# Fitting antibody loops to the helices of a STAS/SEC14 domain protein

How does an antibody grip a surface where oily side chains sit right beside charged ones? On this bacterial STAS/SEC14 domain-containing protein, helices and an adjoining loop present leucine, isoleucine and valine among arginines and acidic residues. A binder has to cover the former without stranding the latter. Nothing here was measured: every structure and outcome comes from a prediction model.

Target: MYSLEETSYGYRVKLEGHLQRDDAGALLIEVRAVIRPRGAAFAVLMDLRSSRALPAETQDILRAAIVHFKTAGMERNACILDSAIAALQARRLAREAGVAAGTRTIDVSNQPDWERVALDWLVRAIDPDLN

Starting antibody Fv: VH: QVQLQQSGPGLVKPSGTLSLTCAVSGASIGSSDHFSWVRQSPGRGLEWIGGIYSVGFAYYSPSLKSRVTMSVDQPKNQFSLHLTSVTAADTAVYYCARFDFYSLYWGQGTLVTVSS VL: DIQLTQSPSSLSVSVGDRVTITCRASQAINNDLAWYQQKPGKAPKLLLYAADKLESGVPSRFSGSGSGTDFTLTISSLQPEDFATYYCQHSSRGIFFGGGTKVEIK

Co-folded model of the target and the binder:
Amino acid sequence: MYSLEETSYGYRVKLEGHLQRDDAGALLIEVRAVIRPRGAAFAVLMDLRSSRALPAETQDILRAAIVHFKTAGMERNACILDSAIAALQARRLAREAGVAAGTRTIDVSNQPDWERVALDWLVRAIDPDLN
Amino acid sequence: QVQLQQSGPGLVKPSGTLSLTCAVSGASIGSSDHFSWVRQSPGRGLEWIGGIYSVGFAYYSPSLKSRVTMSVDQPKNQFSLHLTSVTAADTAVYYCARFDFYSLYWGQGTLVTVSS
Amino acid sequence: DIQLTQSPSSLSVSVGDRVTITCRASQAINNDLAWYQQKPGKAPKLLLYAADKLESGVPSRFSGSGSGTDFTLTISSLQPEDFATYYCQHSSRGIFFGGGTKVEIK
Repeated sequence: MYSLEETSYGYRVKLEGHLQRDDAGALLIEVRAVIRPRGAAFAVLMDLRSSRALPAETQDILRAAIVHFKTAGMERNACILDSAIAALQARRLAREAGVAAGTRTIDVSNQPDWERVALDWLVRAIDPDLN
Repeated sequence: QVQLQQSGPGLVKPSGTLSLTCAVSGASIGSSDHFSWVRQSPGRGLEWIGGIYSVGFAYYSPSLKSRVTMSVDQPKNQFSLHLTSVTAADTAVYYCARFDFYSLYWGQGTLVTVSS
Repeated sequence: DIQLTQSPSSLSVSVGDRVTITCRASQAINNDLAWYQQKPGKAPKLLLYAADKLESGVPSRFSGSGSGTDFTLTISSLQPEDFATYYCQHSSRGIFFGGGTKVEIK
């Protein structure tokens, strides 16, 4: 299951449970339908805390959705997750989609103020990795 | 330099299947690449048929969804269109294109005539 | 579903004329509009994207304006190579084209 909503800085995506190929495809189409080239940069919060490990084909479809965000003007994104394995997967997808420089992973298990850290990155470009 | 080269038969019998292939050169088809088929009937404008991501996920125009199938062959650097149960209304020039939100790269076009 | 309505459907004009073509979207699409030129027997060629941004190599006599639902392509001084059909286009769940505007010699 997924959700996509517009925010003041851009968009928020939430993934829950075992995201199947068809669910990832539906998200990809919704991203294409909702996300527009704006001429101005925007940011994306990826809430992955309730997500399970993704199969390779699901990851490939999500990579295509990330490219739509990039092409539309996504400058920064923050991936909110709860394990080192999820962080490695998110970083690999970001690298493969060509958005690694603007992507930060925040593991909530070791960052209790994760929301402030995420918004500082998304809105103000305050890099959590440079602490 | 990216180029798209189309191939496939230009004549199809009514109730048959229209099959076209688009070969990409100058770059490898990547996992995030998106390709579309667009057609243009005589005296009409451009009509989008459907799109496919290189990962094999396809989506189609609602008006054609029941008759259209697309596929990607990543090793061959090709993607294909199949349109079943064709009628004279499907006579058109068919283009493949690499789409993002817009398309800079188009195939050369293939006139497909549906005729007995 | 987005419907794009172009007007006029055709124009008879002379070299040097200022040409204006409009495209109206059935709902707001911000600046998510592209313009294409198509000559007979050729694939469409991208002219403008994001409503008003010129694609590399496109002459500066072409310009675009608009946002939301109403968009305009302008050719400031028509050249002989500009006789063609022009299409507007928007991408969302699918890809939508306007009906086209044929620009013909008077």

Residues are numbered sequentially along each chain, not by an antibody numbering scheme.

## Heavy-chain D to Y at position 100 and F to I at position 101

What happens when neighbours in CDR-H3 change together? The backbone of D100 hydrogen-bonds to target R32, while F101 lies against target P37, T71 and A72.

The pair is predicted to impair binding and is dropped. The model cannot place the variant reliably, so there are no contacts to explain the result or divide the blame.

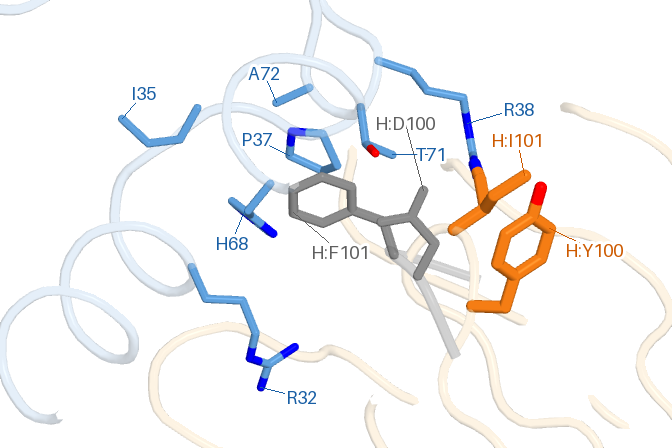
Heavy-chain D to Y at position 100 and F to I at position 101 near target R32, P37, T71 and A72, with old side chains gray, new ones orange and target residues blue. Each close-up shows one of several predicted models, with close polar atoms joined by dashes; a bond that most other predictions lack is treated as absent in the text.

## Light-chain S to D at position 92

Does a negative charge suit the edge of the interface? S92, in CDR-L3, only grazes target R32 and A33.

Computed binding goes up, and the change is kept. D92 merely brushes A33, so direct contacts do not explain the gain. Longer-range attraction to the target's arginines is one possibility.

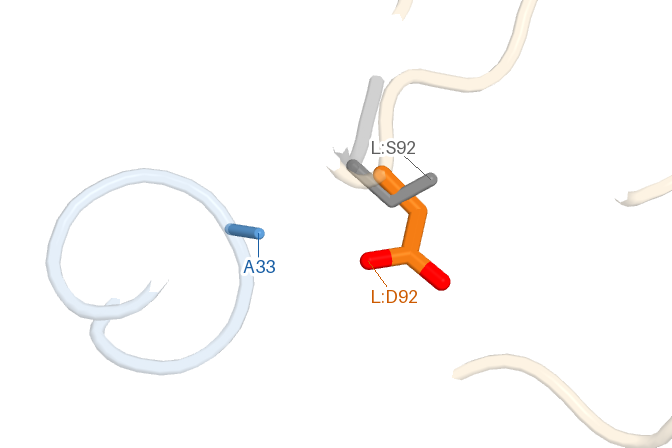
Light-chain S to D at position 92 beside target A33, with the old binder overlaid on the new pose.

## Heavy-chain S to I at position 31

How does a branched hydrocarbon fare in CDR-H1? S31 makes only glancing contact with target A64.

The modelled interface improves, and I31 joins the best design so far. It rests on target R63, A64 and V67, while heavy-chain F101 picks up contact with target A72. Isoleucine probably covers nonpolar helix surface that serine is too short to reach.

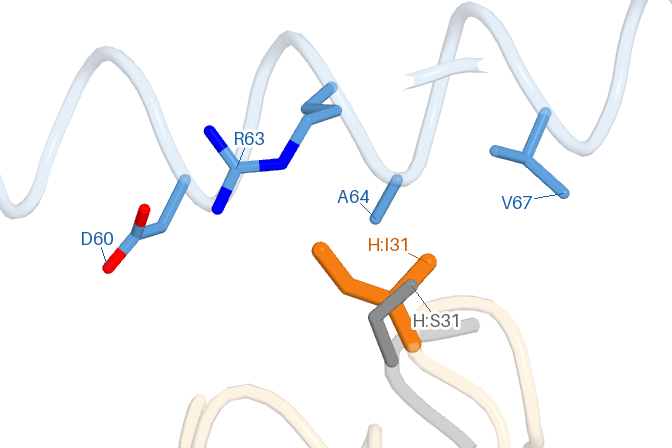
Heavy-chain S to I at position 31, with target D60, R63, A64 and V67.

## Heavy-chain F to S at position 101

Can a small polar residue do the job of a ring? F101 now touches target P37, H68, T71 and A72.

Predicted binding is sharply reduced, so phenylalanine stays. S101 makes a backbone hydrogen bond to target R36 but gives up the ring's contacts, likely leaving the space between the target's loop and helix unfilled.

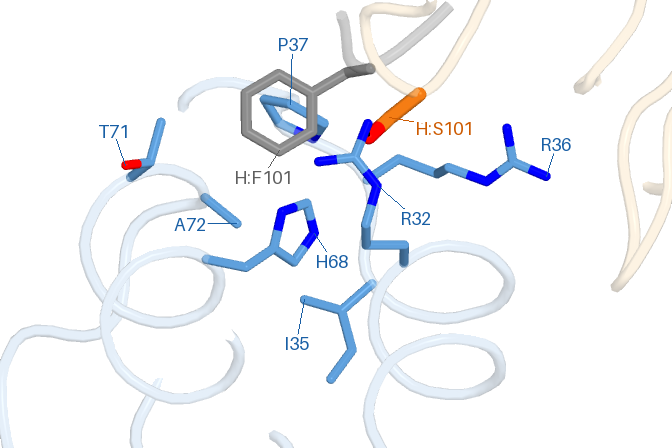
Heavy-chain F to S at position 101, with target R36, P37, H68, T71 and A72.

## Heavy-chain Y to F at position 53

What is this CDR-H2 hydroxyl worth? Y53 hydrogen-bonds to target H68 in the starting design, but in the best design so far it simply leans on target L28 and R32.

Phenylalanine comes out ahead in the prediction and is carried forward. It keeps those contacts and adds target I29, while heavy-chain V55 reaches target A64. A hydroxyl without a partner is costly to bury, so removing it may let the ring settle closer.

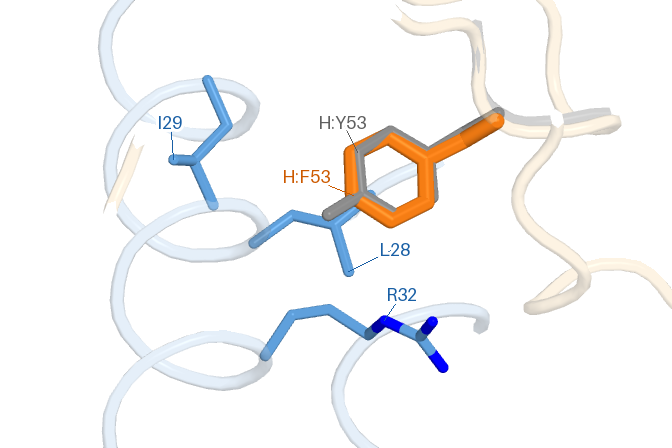
Heavy-chain Y to F at position 53, with target L28, I29 and R32.

## Heavy-chain F to L at position 101

Is leucine interchangeable with phenylalanine here? F101 contacts target R36, P37, H68, T71 and A72, and its backbone hydrogen-bonds to R36.

Computed binding goes down, and leucine is set aside. L101 retains the hydrogen bond and touches P37 and H68, but misses T71 and A72. Heavy-chain V55 also loses target A64. Taken with the milder loss than serine's, this suggests that nonpolar bulk helps but the ring's reach matters too.

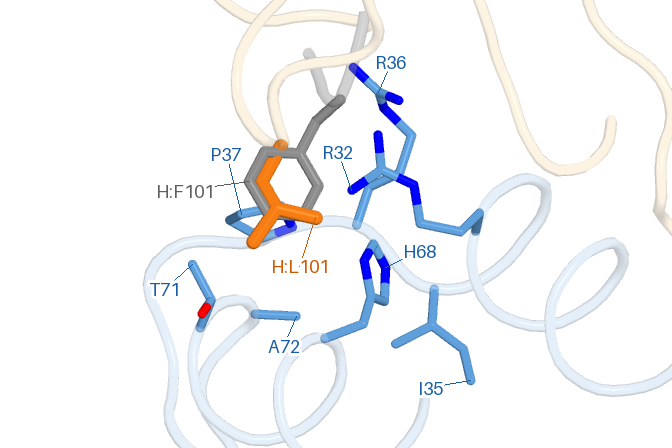
Heavy-chain F to L at position 101, with target R36, P37, H68, T71 and A72.

## Heavy-chain F to Y at position 53 and light-chain R to Y at position 93

How does a tyrosine on each chain perform? Heavy-chain F53 touches target L28, I29 and R32. Light-chain R93 lies against target I29 and forms a salt bridge with target E30.

The modelled interface deteriorates, and neither change is kept. Y93 contacts E30 and A33 without a salt bridge, and Y53 loses I29. Light-chain N31 gains a hydrogen bond to target R38, but heavy-chain contacts with target R21, R36 and A64 slip. Since tyrosine at 53 has already trailed phenylalanine, the lost charge at 93 cannot be singled out.

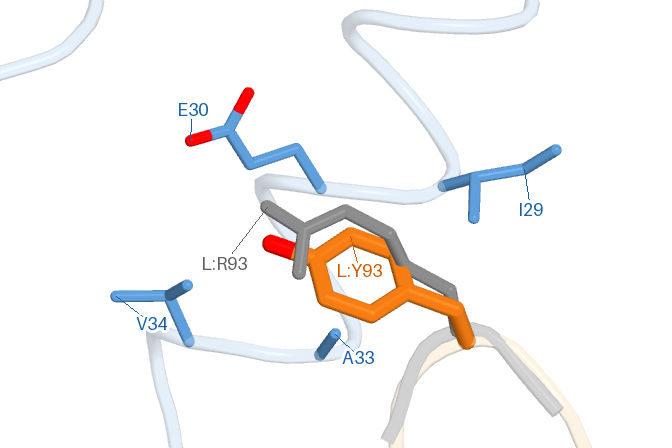
Light-chain R to Y at position 93, with target I29, E30, A33 and V34.

## Heavy-chain S to A at position 32 and F to Y at position 57

What comes of removing one hydroxyl and adding another? S32 sits against target A64 and V67, and F57, in CDR-H2, covers target R21, G25 and I61.

Together they are predicted to improve binding, and both are retained. A32 keeps the same nonpolar neighbours. Y57 lies along R21, D22 and G25 and hydrogen-bonds to D22. Each plausibly matches its surroundings better, though their contributions cannot be separated.

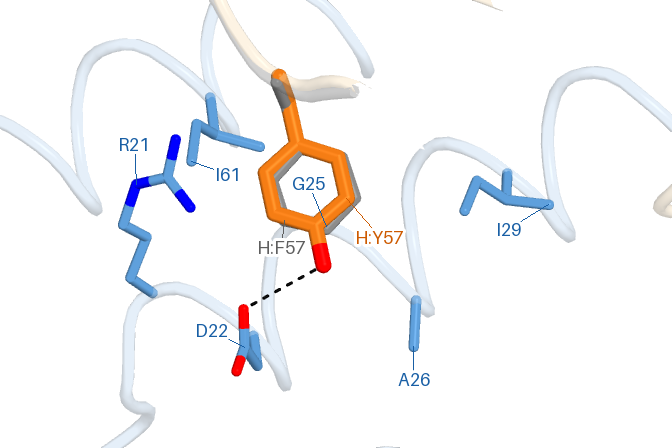
Heavy-chain F to Y at position 57, with target R21, D22, G25 and I61.

## Heavy-chain I to S at position 31 and Y to F at position 57

How do the starting residues fare in this newer setting? I31 spans target R63, A64 and V67, while Y57 touches target R21, D22 and G25 and hydrogen-bonds to D22.

This variant comes out behind in the prediction, so I31 and Y57 remain. Serine reaches only A64, and phenylalanine contacts R21, G25 and I29 without the bond to D22. Either loss could be responsible.

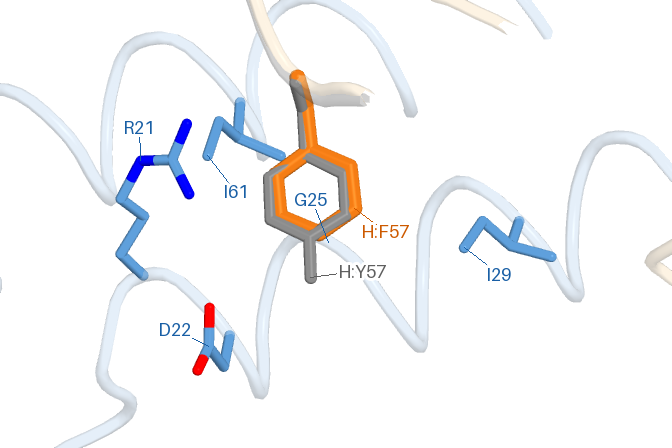
Heavy-chain Y to F at position 57, with target R21, D22, G25 and I29.

## Heavy-chain Y to M at position 59

Can a flexible side chain stand in for a flat one? Y59, in CDR-H2, rests against target I29.

Computed binding drops steeply, and tyrosine is retained. No dependable pose emerges, leaving the cause uncertain. The rigid ring may cover I29 or brace its own loop in a way methionine cannot.

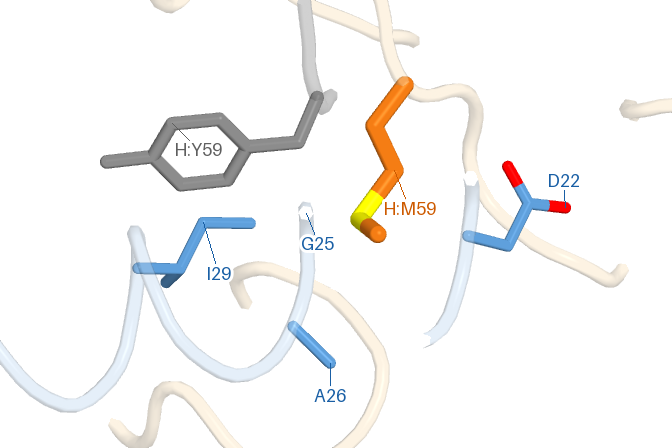
Heavy-chain Y to M at position 59, with target D22, G25, A26 and I29.

## Heavy-chain Y to D at position 57

How does an acid behave between opposite charges? Y57 lies over target R21, D22 and G25, hydrogen-bonding to D22.

The change is predicted to impair binding severely and is discarded. The model finds no convincing placement, so any reason is tentative: aspartate lacks the ring's broad face and may repel D22.

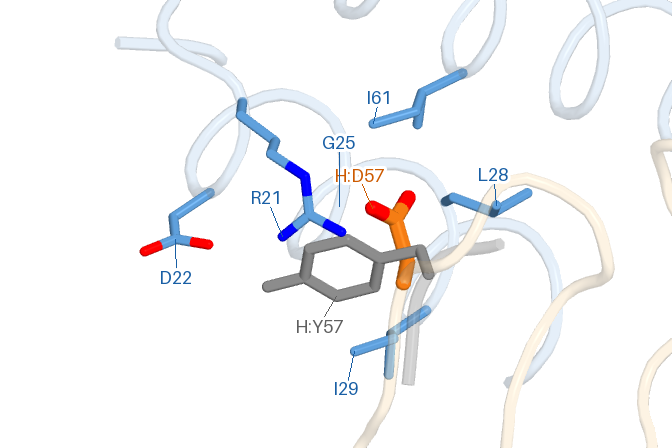
Heavy-chain Y to D at position 57, overlaid on the earlier design's pose, with target R21, D22, G25 and I61.

## Heavy-chain F to L at position 99 and light-chain R to K at position 93

What do conservative swaps in CDR-H3 and CDR-L3 bring? Heavy-chain F99 hydrogen-bonds to target R32 through its backbone. Light-chain R93 touches target I29 and pairs with the charge of target E30.

Predicted binding is improved, and both changes enter the best design so far. L99 nestles against R32, and K93 contacts I29 and E30, though without a salt bridge. Backbone hydrogen bonds appear from heavy-chain F101 to target R36 and from light-chain D92 to R32, while light-chain D32 lies less snugly against R36. The loops may fit better around these arginines, but neither change can claim the credit alone.

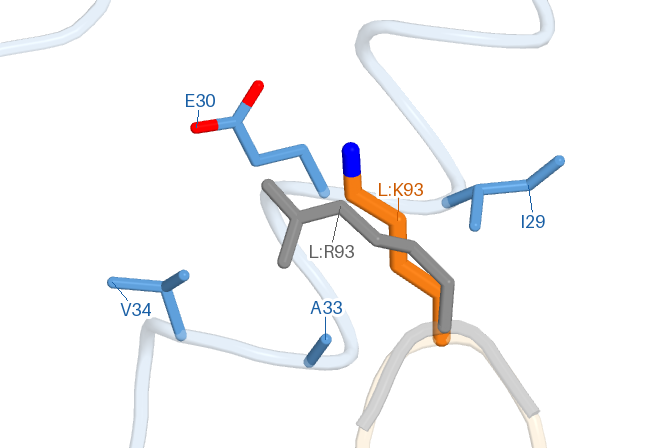
Light-chain R to K at position 93, with target I29, E30, A33 and V34.

## Heavy-chain V to F at position 55 and Y to H at position 57

Can bulk be redistributed along CDR-H2? V55 touches target D60, I61 and A64. Y57 covers target R21, D22, G25, I29 and I61 and hydrogen-bonds to D22.

The modelled interface deteriorates badly, and the pair is dropped. F55 shifts toward R21, G25 and L28 while keeping I61. H57 preserves the hydrogen bond but touches only D22 and G25. Despite new CDR-H3 hydrogen bonds to target R32, heavy-chain I31 loses target A64 and V67, and heavy-chain A32 loses A64. The larger residue at 55 may push the binder out of position, the smaller ring at 57 may cover too little, or both.

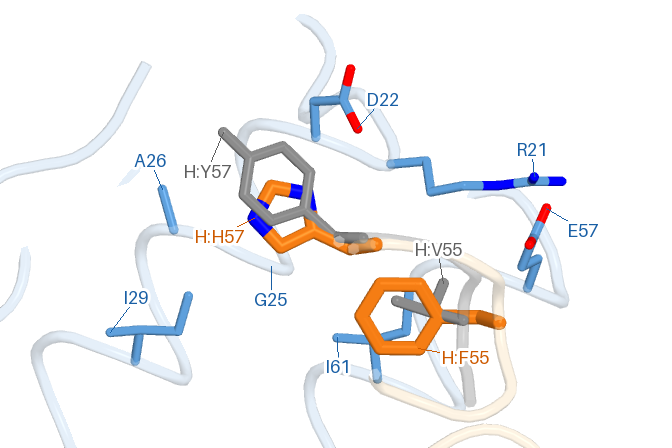
Heavy-chain V to F at position 55 and Y to H at position 57 near target R21, D22, G25 and I61, with the old binder overlaid on the new pose.

## Heavy-chain A to L at position 32 and F to W at position 53

How does the site respond to larger nonpolar residues? A32 meets target A64 and V67, and F53 meets target L28, I29 and R32.

The variant falls far behind in the prediction and is not kept. W53 has the same neighbours, while L32 trades A64 for H68. New hydrogen bonds form to target R21 and R32, but heavy-chain Y57 loses its bond to target D22 and heavy-chain F101 lets go of target R36. Crowding by either residue could explain the shift.

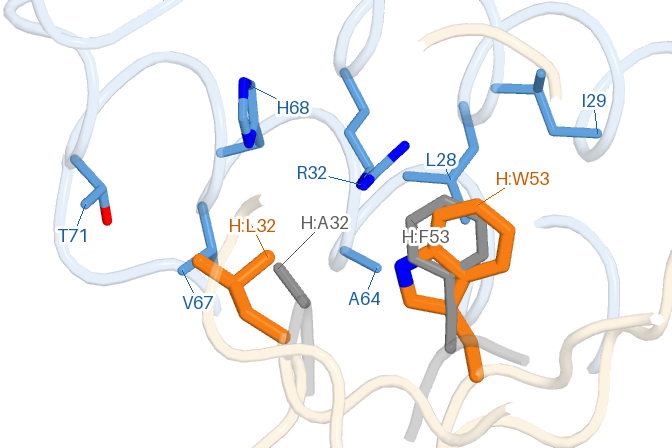
Heavy-chain A to L at position 32 and F to W at position 53, with target L28, I29, R32, A64, V67 and H68.

## What this target wants from a binder

The best design overall carries the new heavy-chain residues I31, A32, F53, Y57 and L99, plus light-chain D92 and K93. Its interface is modelled with confidence, and its predicted binding is far better than that of the start.

Final design: VH: QVQLQQSGPGLVKPSGTLSLTCAVSGASIGIADHFSWVRQSPGRGLEWIGGIFSVGYAYYSPSLKSRVTMSVDQPKNQFSLHLTSVTAADTAVYYCARLDFYSLYWGQGTLVTVSS VL: DIQLTQSPSSLSVSVGDRVTITCRASQAINNDLAWYQQKPGKAPKLLLYAADKLESGVPSRFSGSGSGTDFTLTISSLQPEDFATYYCQHSDKGIFFGGGTKVEIK

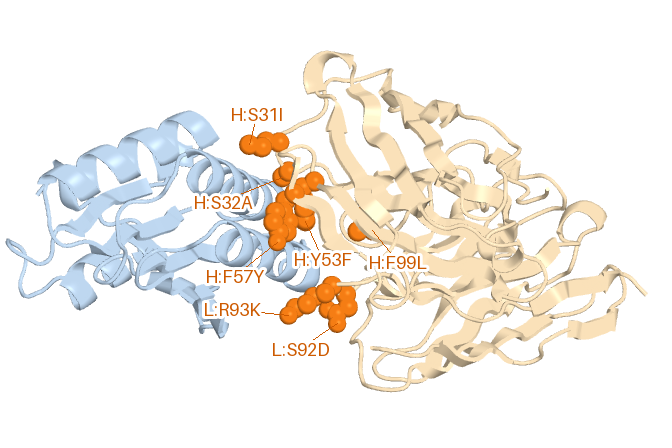
The final complex, with the target pale blue, the binder pale orange and side chains that differ from the start as orange spheres.

On the heavy chain, the predictions favor a branched nonpolar residue at 31 over target R63, A64 and V67, and phenylalanine at 53 against target L28, I29 and R32. They favor tyrosine at 59 beside target I29, and phenylalanine at 101 reaching from target P37 to T71 and A72. Evidence from paired changes also supports compact residues at 32 and 55, leucine at 99, and a tyrosine at 57 that covers target G25 while hydrogen-bonding to target D22.

The light chain supplies charge. Its aspartate at 92 is favored, its D32 keeps a salt bridge to target R36 but is never varied, and its position 93 stays positive near target E30 in every design carried forward.

The predictions argue against replacing the heavy-chain rings at 57, 59 and 101 with smaller or more flexible side chains, and against enlarging 32 and 53 together. They favor side chains sized to the nonpolar patches, with hydroxyls placed where the target offers a partner.